Edits to an antibody Fv against an EthD domain-containing protein

Target, an EthD domain-containing protein (possibly a single domain of it): MIKVTVFYENEEGKSFDFDYYCNTHMPMVQERLTTFGMRYYNVEKGISDADPSAPPIYTAIGYLFFNDVDGVHEGFKTHGRELVGDVPNFTDISPKFLISELIA

Starting Fv, with heavy (HC) and light (LC) chains each numbered sequentially: VH: QITLKESGPTLVKPTQTLTLTCTFSGFSLSTPGVAVSWIRQPPGKALEWLASIFGSDRKSNNPSLKSRLTVTKDTSKNQVVLTMTNMDPVDTATYYCARRVKINKVFVGFDIWGQGTLVTVSS VL: DIQMTQSPSSLSTSVGDRVTITCRASQDVYELVAWYQQKPGKAPKLLIYAADELLSGVASRFSGSGSGTDFTFTISSLQPEDVATYFCQQAWVAPLTFGQGTKLEIK

Backbone model:
């Protein structure tokens, strides 16, 4: 199982629209990438740092779960312009990406 | 026909607060991905984005001016209001409101602009 | 903040010539680059979005290209009405930022 993690760092003055992300953006990502082996996705909203009185390091994290890495590369090659081009519609934050393998 | 028009004072003294109103027609802020934005241009200089406001109440402000800017909307009047505190001669510029849109899920930038209003800040 | 560095700052050329203006982003903007034309005393007019998409109603002599951090705006055959200042803009993340502009003149 391959996981694509999309990090949205908590930056002062930046906005994030969770309703759009959960109800418009991520459903579109699933629809476009299902034929490339995307199985499902998760969304997390940051609560706090490990210190509960400190703000979270990340405002949001998205997870995409794929059968294999080739599906990730081919899916984003085919649909990446549309999927990445939608990001400004829900956030001011520049995402960071990690492609990883689930080993445990 | 889509239009936006800026209104407000054209002369402001240093330290005063500027209030500009953008009145628009021919579109709705409730359309996903649509926003009204404020952009300024000092004479002979580059454009500077100030703020955007969406129908979802999402706001986005230029962090270099965040403490001085407030953007609000009145959807019943098709208006967006910019308030900018502690004006200085360096804030002299033409102030535009513009529509921000997406086409085919892609942000296209500012496709329709108001005519702009020159605001001069001097003693 | 993402800086947009535009080149050249001014350009003087002849009607019918090919015009090329470049714009470099200080980091990846995922092809979310717009190009504007601005005539004196007027608001900017959007010509190109998403690096290479021509806005409906814009003349076909205008085009854009590029990826990553390097973007190009082209007028295939300069017309007299194209005398203006041209700006690039990144539409990826706030603060949204513009190039300093290229003033285009006819010899």
């Amino acid at each position: 199982m391959i996981k694509v993690t999309v990090f949205y760092e908590n930056e002062e003055g930046k906005s994030f629209d969770f309703d759009y992300y959960c109800n418009t953006h991520m459903p579109m990502v699933q629809e476009r990438l299902t034929t490339f082996g995307m199985r499902y996705y998760n969304v997390e909203k940051g609560i706090s740092d490990a210190d509960p009185s400190a703000p979270p390091i990340y405002t949001a994290i998205g997870y995409l779960f794929f059968n294999d890495v080739d599906g990730v590369h081919e899916g984003f090659k085919t649909h990446g312009r549309e999927l990445v081009g939608d990001v400004p519609n829900f956030t001011d934050i520049s995402p960071k990406f990690l492609i990883s393998e689930l080993i445990a | 026909q889509i239009t936006l028009k800026e209104s407000g004072p054209t002369l402001v003294k240093p330290t005063q607060t500027l209030t500009l109103t953008c009145t628009f027609s021919g579109f709705s802020l409730s359309t996903p991905g649509v926003a009204v934005s404020w952009i300024r241009q000092p004479p002979g200089k580059a454009l500077e984005w100030l703020a955007s406001i969406f129908g979802s109440d999402r706001k986005s402000n230029n962090p270099s001016l965040k403490s001085r800017l407030t953007v609000t909307k009145d959807t019943s009047k098709n208006q967006v209001v910019l308030t900018m505190t502690n004006m200085d001669p360096v804030d002299t510029a033409t102030y535009y409101c513009a529509r921000r849109v997406k086409i085919n899920k892609v942000f296209v930038g500012f496709d329709i602009w108001g005519q702009g209003t020159l605001v001069t800040v001097s003693s | 903040d993402i800086q947009m560095t535009q080149s050249p700052s001014s350009l003087s050329t002849s009607v019918g010539d090919r015009v090329t203006i470049t714009c470099r982003a200080s980091q990846d903007v995922y092809e979310l680059v717009a190009w504007y034309q601005q005539k004196p005393g007027k608001a900017p007019k959007l010509l190109i979005y998403a690096a290479d998409e021509l806005l409906s109603g814009v003349a076909s002599r205008f085009s854009g290209s590029g990826s990553g951090t390097d973007f190009t705006f082209t007028i295939s055959s300069l017309q007299p009405e194209d005398v203006a200042t041209y700006f690039c803009q990144q539409a990826w993340v706030a603060p949204l930022t513009f190039g300093q502009g290229t003033k285009l003149e006819i010899k």

All structures and binding outcomes were predicted by modeling the interface, and none was measured.

Variant 1. With the starting Fv as the template, HC S56T added a methyl group to a CDR-H2 serine that hydrogen-bonded to target Asp17. The edit was predicted to weaken binding and was not kept. No reliable complex emerged. Threonine retains the hydroxyl, so its branch may have crowded the site or turned that group away from the carboxylate.

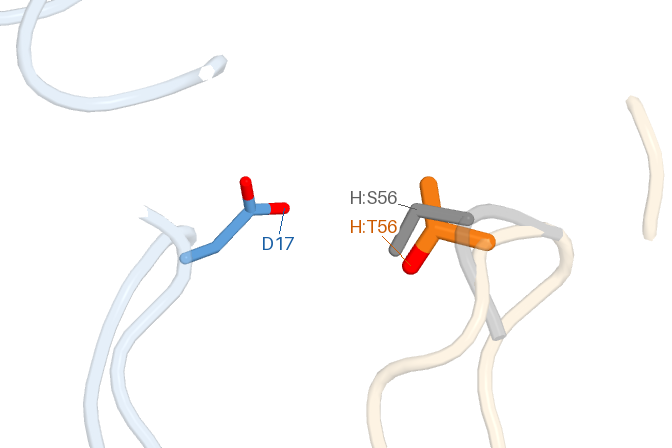
HC S56T beside target Asp17, with the old side chain in gray, the new one in orange and target residues in blue. Throughout, dashed lines are the polar contacts of just the one model drawn; the description keeps to bonds found in a majority of the models.

Variant 2. HC R100Y and K102Q in CDR-H3 were combined with LC L32M in CDR-L1. HC Arg100 had hydrogen-bonded to the backbone of target Pro88, and LC Leu32 had rested against target Gly85 and Pro88. HC Lys102 had hydrogen-bonded to target Tyr20, formed a salt bridge with Asp86 and touched Asn89. Predicted binding weakened sharply, and the template stayed. The Fv could not be placed with confidence. Removing positive charge near target Asp86 may have contributed, although the edits were not separated.

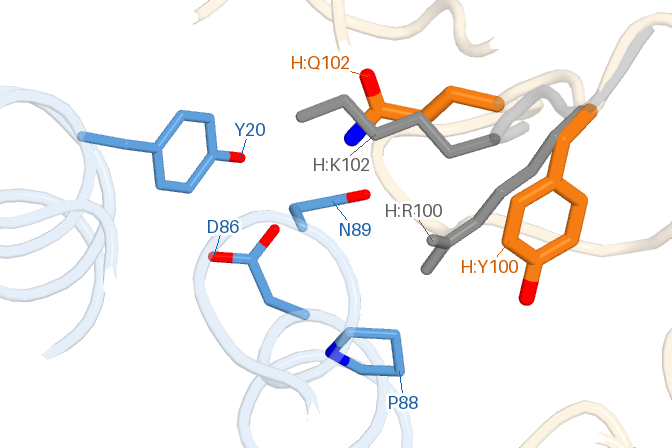
HC K102Q and R100Y with target Tyr20, Asp86, Pro88 and Asn89.

Variant 3. LC E53K reversed the charge of a CDR-L2 glutamate that formed a salt bridge with target Arg81. This edit alone was predicted to weaken binding greatly and was dropped. The pose was uncertain, but an attraction to the arginine had probably become a repulsion.

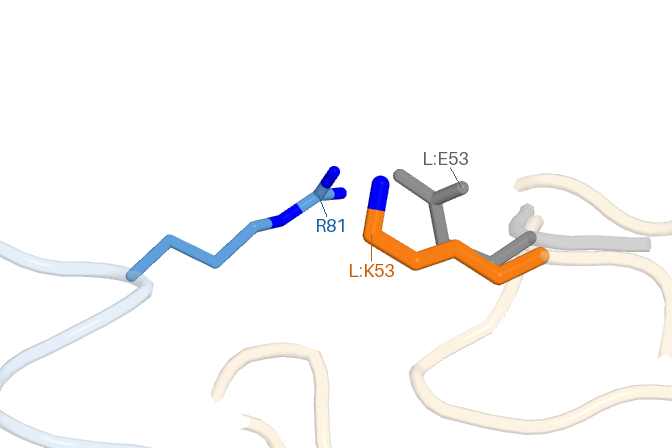
LC E53K next to target Arg81.

Variant 4. HC V106H replaced a CDR-H3 valine that only grazed target Arg81, Glu82 and Gly85. Binding was predicted to weaken, so valine remained. The histidine found no consistent partner on the target, and elsewhere HC Arg58 lost its salt bridge with target Asp92. The larger, more polar ring may have shifted how the Fv sat.

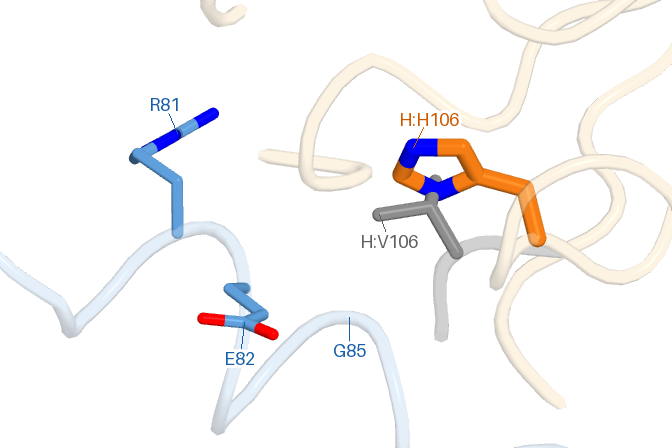
HC V106H with target Arg81, Glu82 and Gly85.

Variant 5. HC G33T, R58S and K102Y spanned all three heavy-chain loops. HC Gly33 had lightly touched target Asn89, and HC Lys102 had engaged target Tyr20, Asp86 and Asn89. HC Arg58 had hydrogen-bonded to target Ser15 and the backbone of Pro88, Asn89 and Thr91, lain against Ser15, Phe90 and Thr91, and formed a salt bridge with Asp92. The set was rejected after a large predicted weakening of binding. No dependable pose resulted. Serine was probably too short to maintain the arginine's network, though the other edits could also have mattered.

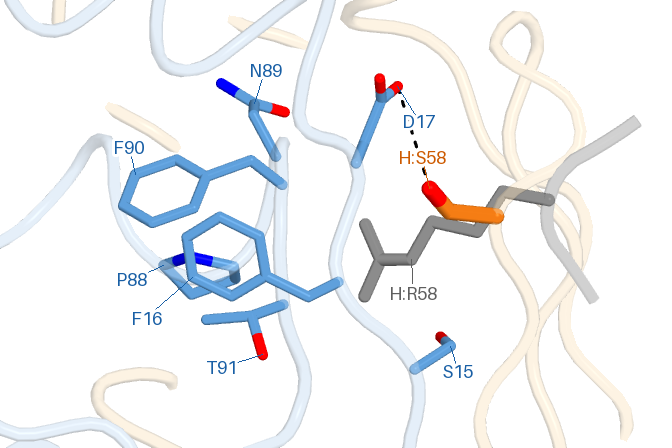
HC R58S among target Ser15, Asp17 and Pro88 through Thr91.

Variant 6. HC R58H was joined by LC L32Q and V93N. Besides the arginine's network, these altered the packing of LC Leu32 against target Gly85 and Pro88, and of LC Val93, in CDR-L3, against target Asp92 and Ser94. They were predicted to weaken binding severely and were discarded. New contacts could not be assigned. Histidine's shorter reach and usually neutral charge offered one explanation, and polar amides at nonpolar packing sites another.

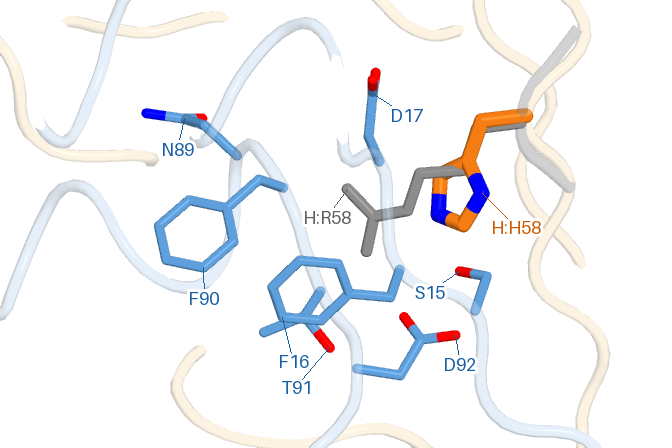
HC R58H, overlaid on the template's pose, with target Ser15, Asp17 and Asn89 through Asp92.

Variant 7. The edits were LC L32N, W92T and A94H. In CDR-L3, LC Trp92 had covered target Val84, Val87, Pro88 and Pro95 and hydrogen-bonded to Ser94, while LC Ala94 had touched target Asp92 and bonded through its backbone to Lys14. LC Leu32 had met target Gly85 and Pro88. Modeled binding was far weaker, leaving the template unchanged. The complex was poorly defined. Threonine was unlikely to cover the hydrophobic patch as the indole had, but its share of the loss was unknown.

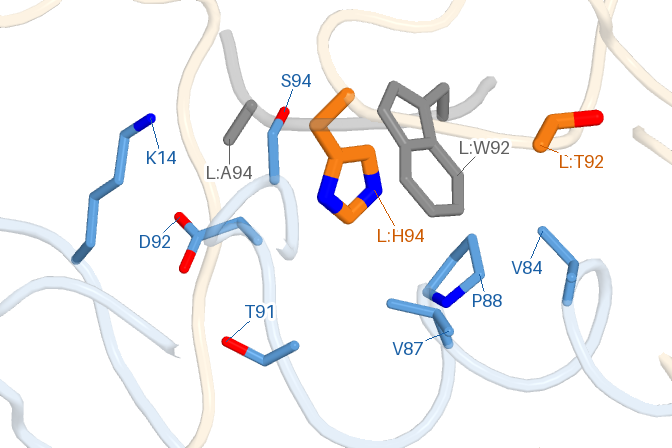
LC W92T and A94H with target Lys14, Val84, Val87, Pro88, Asp92 and Ser94.

Variant 8. HC R58N changed only the CDR-H2 arginine that linked target Ser15 with the stretch from Pro88 to Asp92. It was predicted to weaken binding greatly, and arginine was retained. Although no trustworthy pose was obtained, this variant isolated the position. A short, neutral amide presumably could neither reach the same backbone groups nor replace the salt bridge.

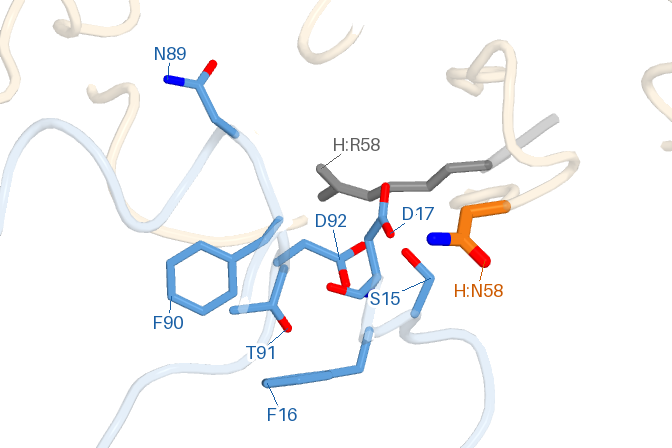
HC R58N with target Ser15, Asp17 and Asn89 through Asp92.

Variant 9. HC G33R and R100I were made with LC Y30F. HC Gly33, in CDR-H1, had brushed target Asn89, HC Arg100 had bonded to the backbone of target Pro88, and LC Tyr30, in CDR-L1, had leaned on target Val84. Predicted binding fell steeply, and none of the edits was kept. The binding geometry remained unresolved. Crowding by the new arginine and isoleucine's lack of a side-chain hydrogen-bond donor were both possible causes.

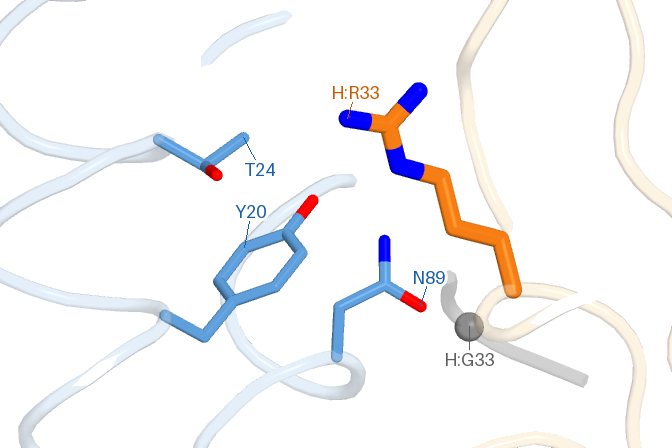
HC G33R near target Tyr20, Thr24 and Asn89.

Variant 10. HC P32I in CDR-H1 accompanied LC V93I and L96F in CDR-L3. HC Pro32 had scarcely reached target Tyr20, LC Val93 had contacted target Asp92 and Ser94, and LC Leu96 had lacked a stable target contact. The combination was predicted to strengthen binding and became the template. HC Ile32 now packed against target Tyr20, LC Ile93 kept the valine's partners, and LC Phe96 still had no regular contact. HC Phe107 gained a backbone-to-backbone hydrogen bond with target Gly85, while LC Ala50 lost its backbone bond to target Arg81. Fuller nonpolar packing may have helped, but no single edit could be credited.

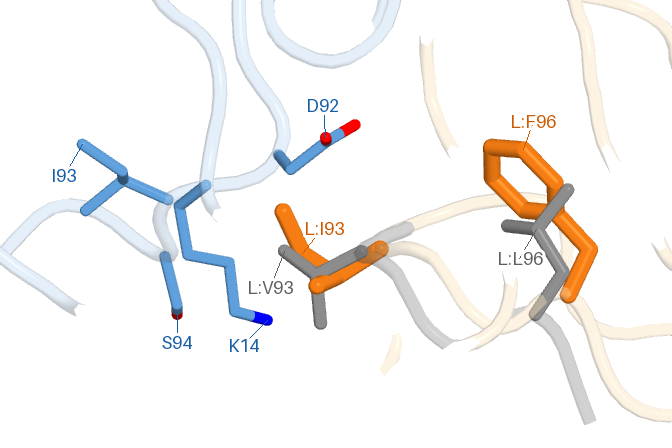
LC V93I and L96F with target Lys14, Asp92, Ile93 and Ser94.

Variant 11. HC G33M, R58N and K59N were introduced together. HC Gly33 had skimmed target Tyr20 and Asn89, HC Arg58 had held target Ser15 and Pro88 through Asp92, and the backbone of HC Lys59 had bonded to target Ser15. Binding was predicted to weaken markedly, and the variant was set aside. It gave no credible pose. HC R58N had been damaging alone and could have accounted for the result.

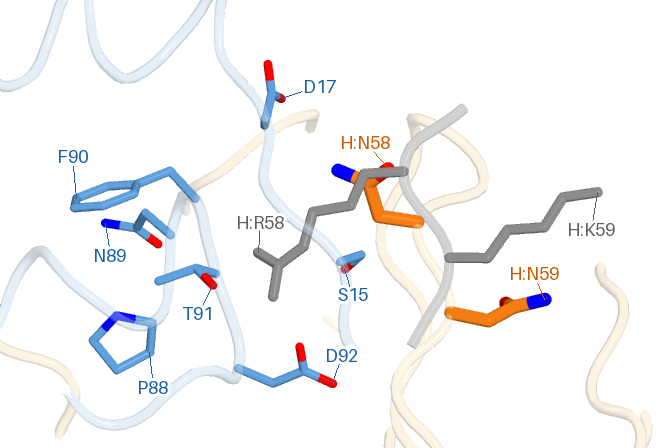
HC R58N and K59N with target Ser15, Asp17 and Pro88 through Asp92.

Variant 12. LC A94R lengthened a CDR-L3 alanine that, in this template, made only slight contact with target Lys14 and Asp92. The prediction was for much weaker binding, so alanine stayed. The new arrangement could not be established. Despite the nearby aspartate, arginine may have been too bulky for the space or been repelled by the target lysine.

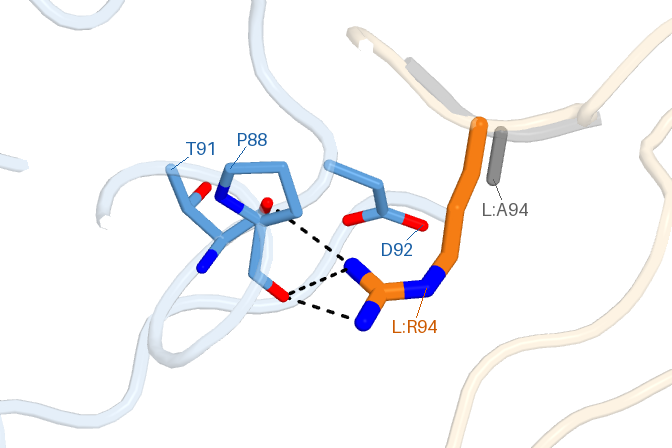
LC A94R beside target Pro88, Thr91 and Asp92.

Variant 13. HC R58N was made alone on the current template, where the arginine still engaged target Ser15 and Pro88 through Asp92. As in variant 8, it was predicted to weaken binding greatly and was rejected. The pose was again unreliable, suggesting that the edits of variant 10 had not relieved the dependence on this arginine.

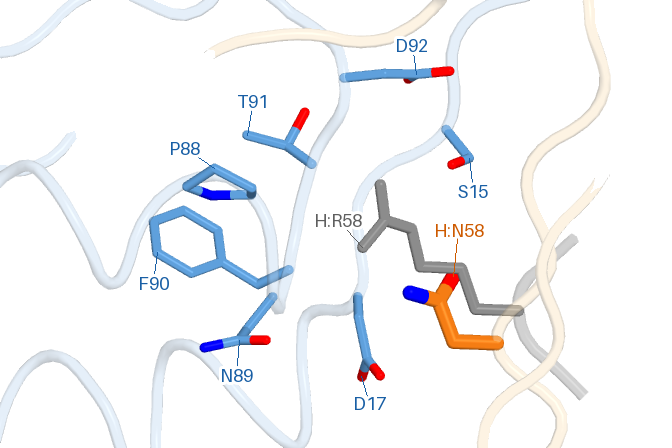
HC R58N among target Ser15, Asp17 and Pro88 through Asp92.

Variant 14. HC F54Y and S60K in CDR-H2 came with HC K102R. HC Phe54 had just reached target Asn89, HC Ser60 had hydrogen-bonded to target Asp92, and HC Lys102 had contacted target Tyr20, Asp86 and Asn89. A large weakening of binding was predicted, and the template was retained. No clear placement emerged. Every edit enlarged a side chain, so crowding may have outweighed any attraction to the target's aspartates.

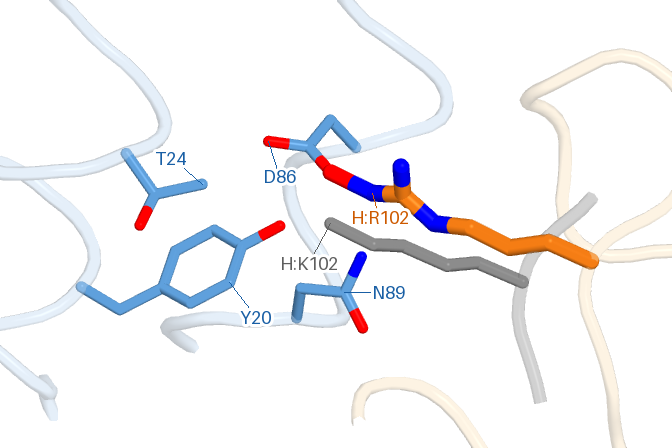
HC K102R with target Tyr20, Thr24, Asp86 and Asn89.

Variant 15. HC S60I was combined with LC L32I and the reversion LC I93V. HC Ser60 had bonded to target Asp92, LC Leu32 had touched target Gly85 and Pro88, and LC Ile93 had lain against target Asp92 and Ser94. These edits were predicted to weaken binding substantially and were not carried forward. Their contacts were uncertain. Valine at LC 93 had been tolerated in the starting Fv, so the lost hydroxyl at HC 60 or altered branching at LC 32 seemed the likelier cause.

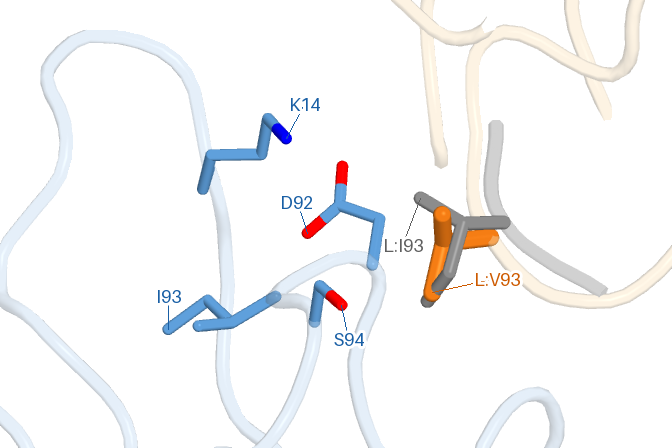
LC I93V with target Lys14, Asp92, Ile93 and Ser94.

Variant 16. HC R58F, LC D52G and LC I93H replaced, respectively, the arginine spanning target Ser15 and Asp92, a CDR-L2 aspartate salt-bridged to target Arg81, and the isoleucine against target Asp92 and Ser94. Computed binding weakened sharply, and the template stood. The model did not settle on a pose. Removing charged partners of both target Asp92 and Arg81 was a plausible cause, and phenylalanine could supply none of the arginine's side-chain hydrogen bonds.

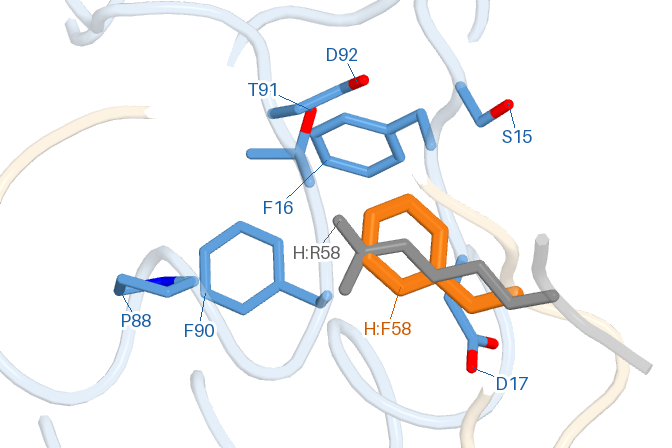
HC R58F with target Ser15, Asp17, Pro88, Phe90, Thr91 and Asp92.

Variant 17. LC L32F placed an aromatic ring where the CDR-L1 leucine had met target Gly85 and Pro88. This single edit was predicted to strengthen binding and entered the template. LC Phe32 lay against target Arg81, Val84 and Gly85. LC Glu31 and Ala50 also gained packing against target Arg81, and the backbone of HC Lys105 hydrogen-bonded to target Asn89. The broad, flat ring probably suited the helix surface left open by the target glycine.

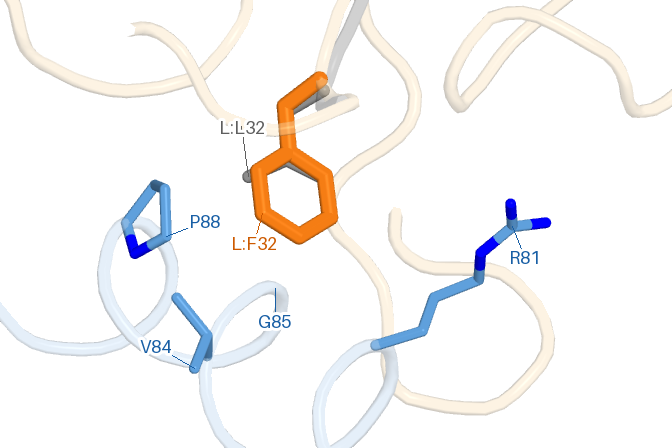
LC L32F with target Arg81, Val84, Gly85 and Pro88.

Variant 18. HC G33D, G55S and F107T were made together. HC Gly33 had grazed target Tyr20, and HC Gly55 had lacked a lasting target contact. HC Phe107, in CDR-H3, had rested on target Pro88 and shared a backbone hydrogen bond with Gly85. Binding was predicted to strengthen, and all three edits were kept. HC Asp33 packed against and hydrogen-bonded to target Tyr20, despite lying near the like-charged Asp86. HC Thr107 bonded to target Asn89 and the Gly85 backbone, whereas HC Ser55 found no steady partner. HC Phe54 gained packing against target Asn89, and HC Arg100 moved its hydrogen bond there from the Pro88 backbone. HC Lys102 regained a salt bridge with target Asp86 but lost its bond to Tyr20, and HC Arg58 lost its bond to the target Thr91 backbone. The reorganized polar network may have produced the gain, though no edit was tested alone.

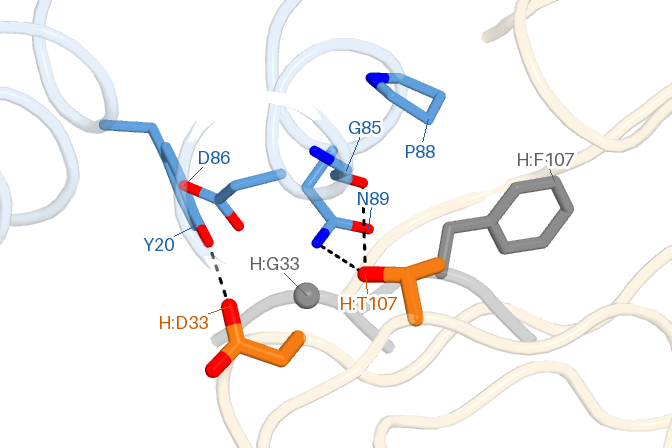
HC F107T and G33D with target Tyr20, Gly85, Asp86, Pro88 and Asn89.

Variant 18 was the best design overall and was predicted to bind far more strongly than the starting Fv. It carried HC P32I, G33D, G55S and F107T with LC L32F, V93I and L96F.

Final sequence: VH: QITLKESGPTLVKPTQTLTLTCTFSGFSLSTIDVAVSWIRQPPGKALEWLASIFSSDRKSNNPSLKSRLTVTKDTSKNQVVLTMTNMDPVDTATYYCARRVKINKVTVGFDIWGQGTLVTVSS VL: DIQMTQSPSSLSTSVGDRVTITCRASQDVYEFVAWYQQKPGKAPKLLIYAADELLSGVASRFSGSGSGTDFTFTISSLQPEDVATYFCQQAWIAPFTFGQGTKLEIK

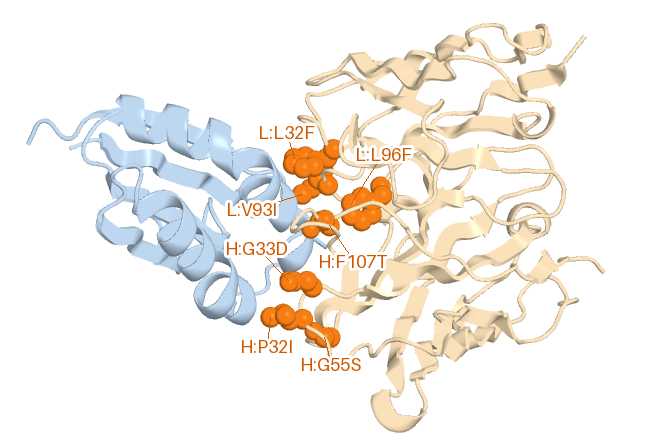
The whole final complex, with the target in pale blue, the Fv in pale orange and side chains that differ from the start as orange spheres.

The predictions most clearly favored keeping arginine at HC 58, whose length, charge and hydrogen-bond donors suited the site formed by target Ser15 and Pro88 through Asp92. Every variant that replaced it fared far worse, although only asparagine was tested alone. Small serines were favored beside it, at HC 56 facing target Asp17 and, on the evidence of combined edits, at HC 60 facing target Asp92. Target Arg81 appeared to call for acidic partners, supplied in the final model by LC Glu31, Asp52 and Glu53.

Along the target helix from Arg81 to Pro88, the models favored aromatic packing by LC Phe32, with LC Tyr30 and Trp92 retained alongside it and LC Phe96 ultimately reaching target Pro88. Support for other positions came only from grouped edits. These pointed to isoleucines at HC 32, against target Tyr20 and Thr24, and at LC 93, against target Asp92 through Ser94. They also pointed to a polar set of HC Asp33, Arg100, Lys102 and Thr107 around target Tyr20, Asp86 and Asn89.

The predictions disfavored shortening HC 58, placing a positive charge at LC 53, and introducing threonine at HC 56, histidine at HC 106 or arginine at LC 94. A light contact did not necessarily mean that there was room for a larger side chain.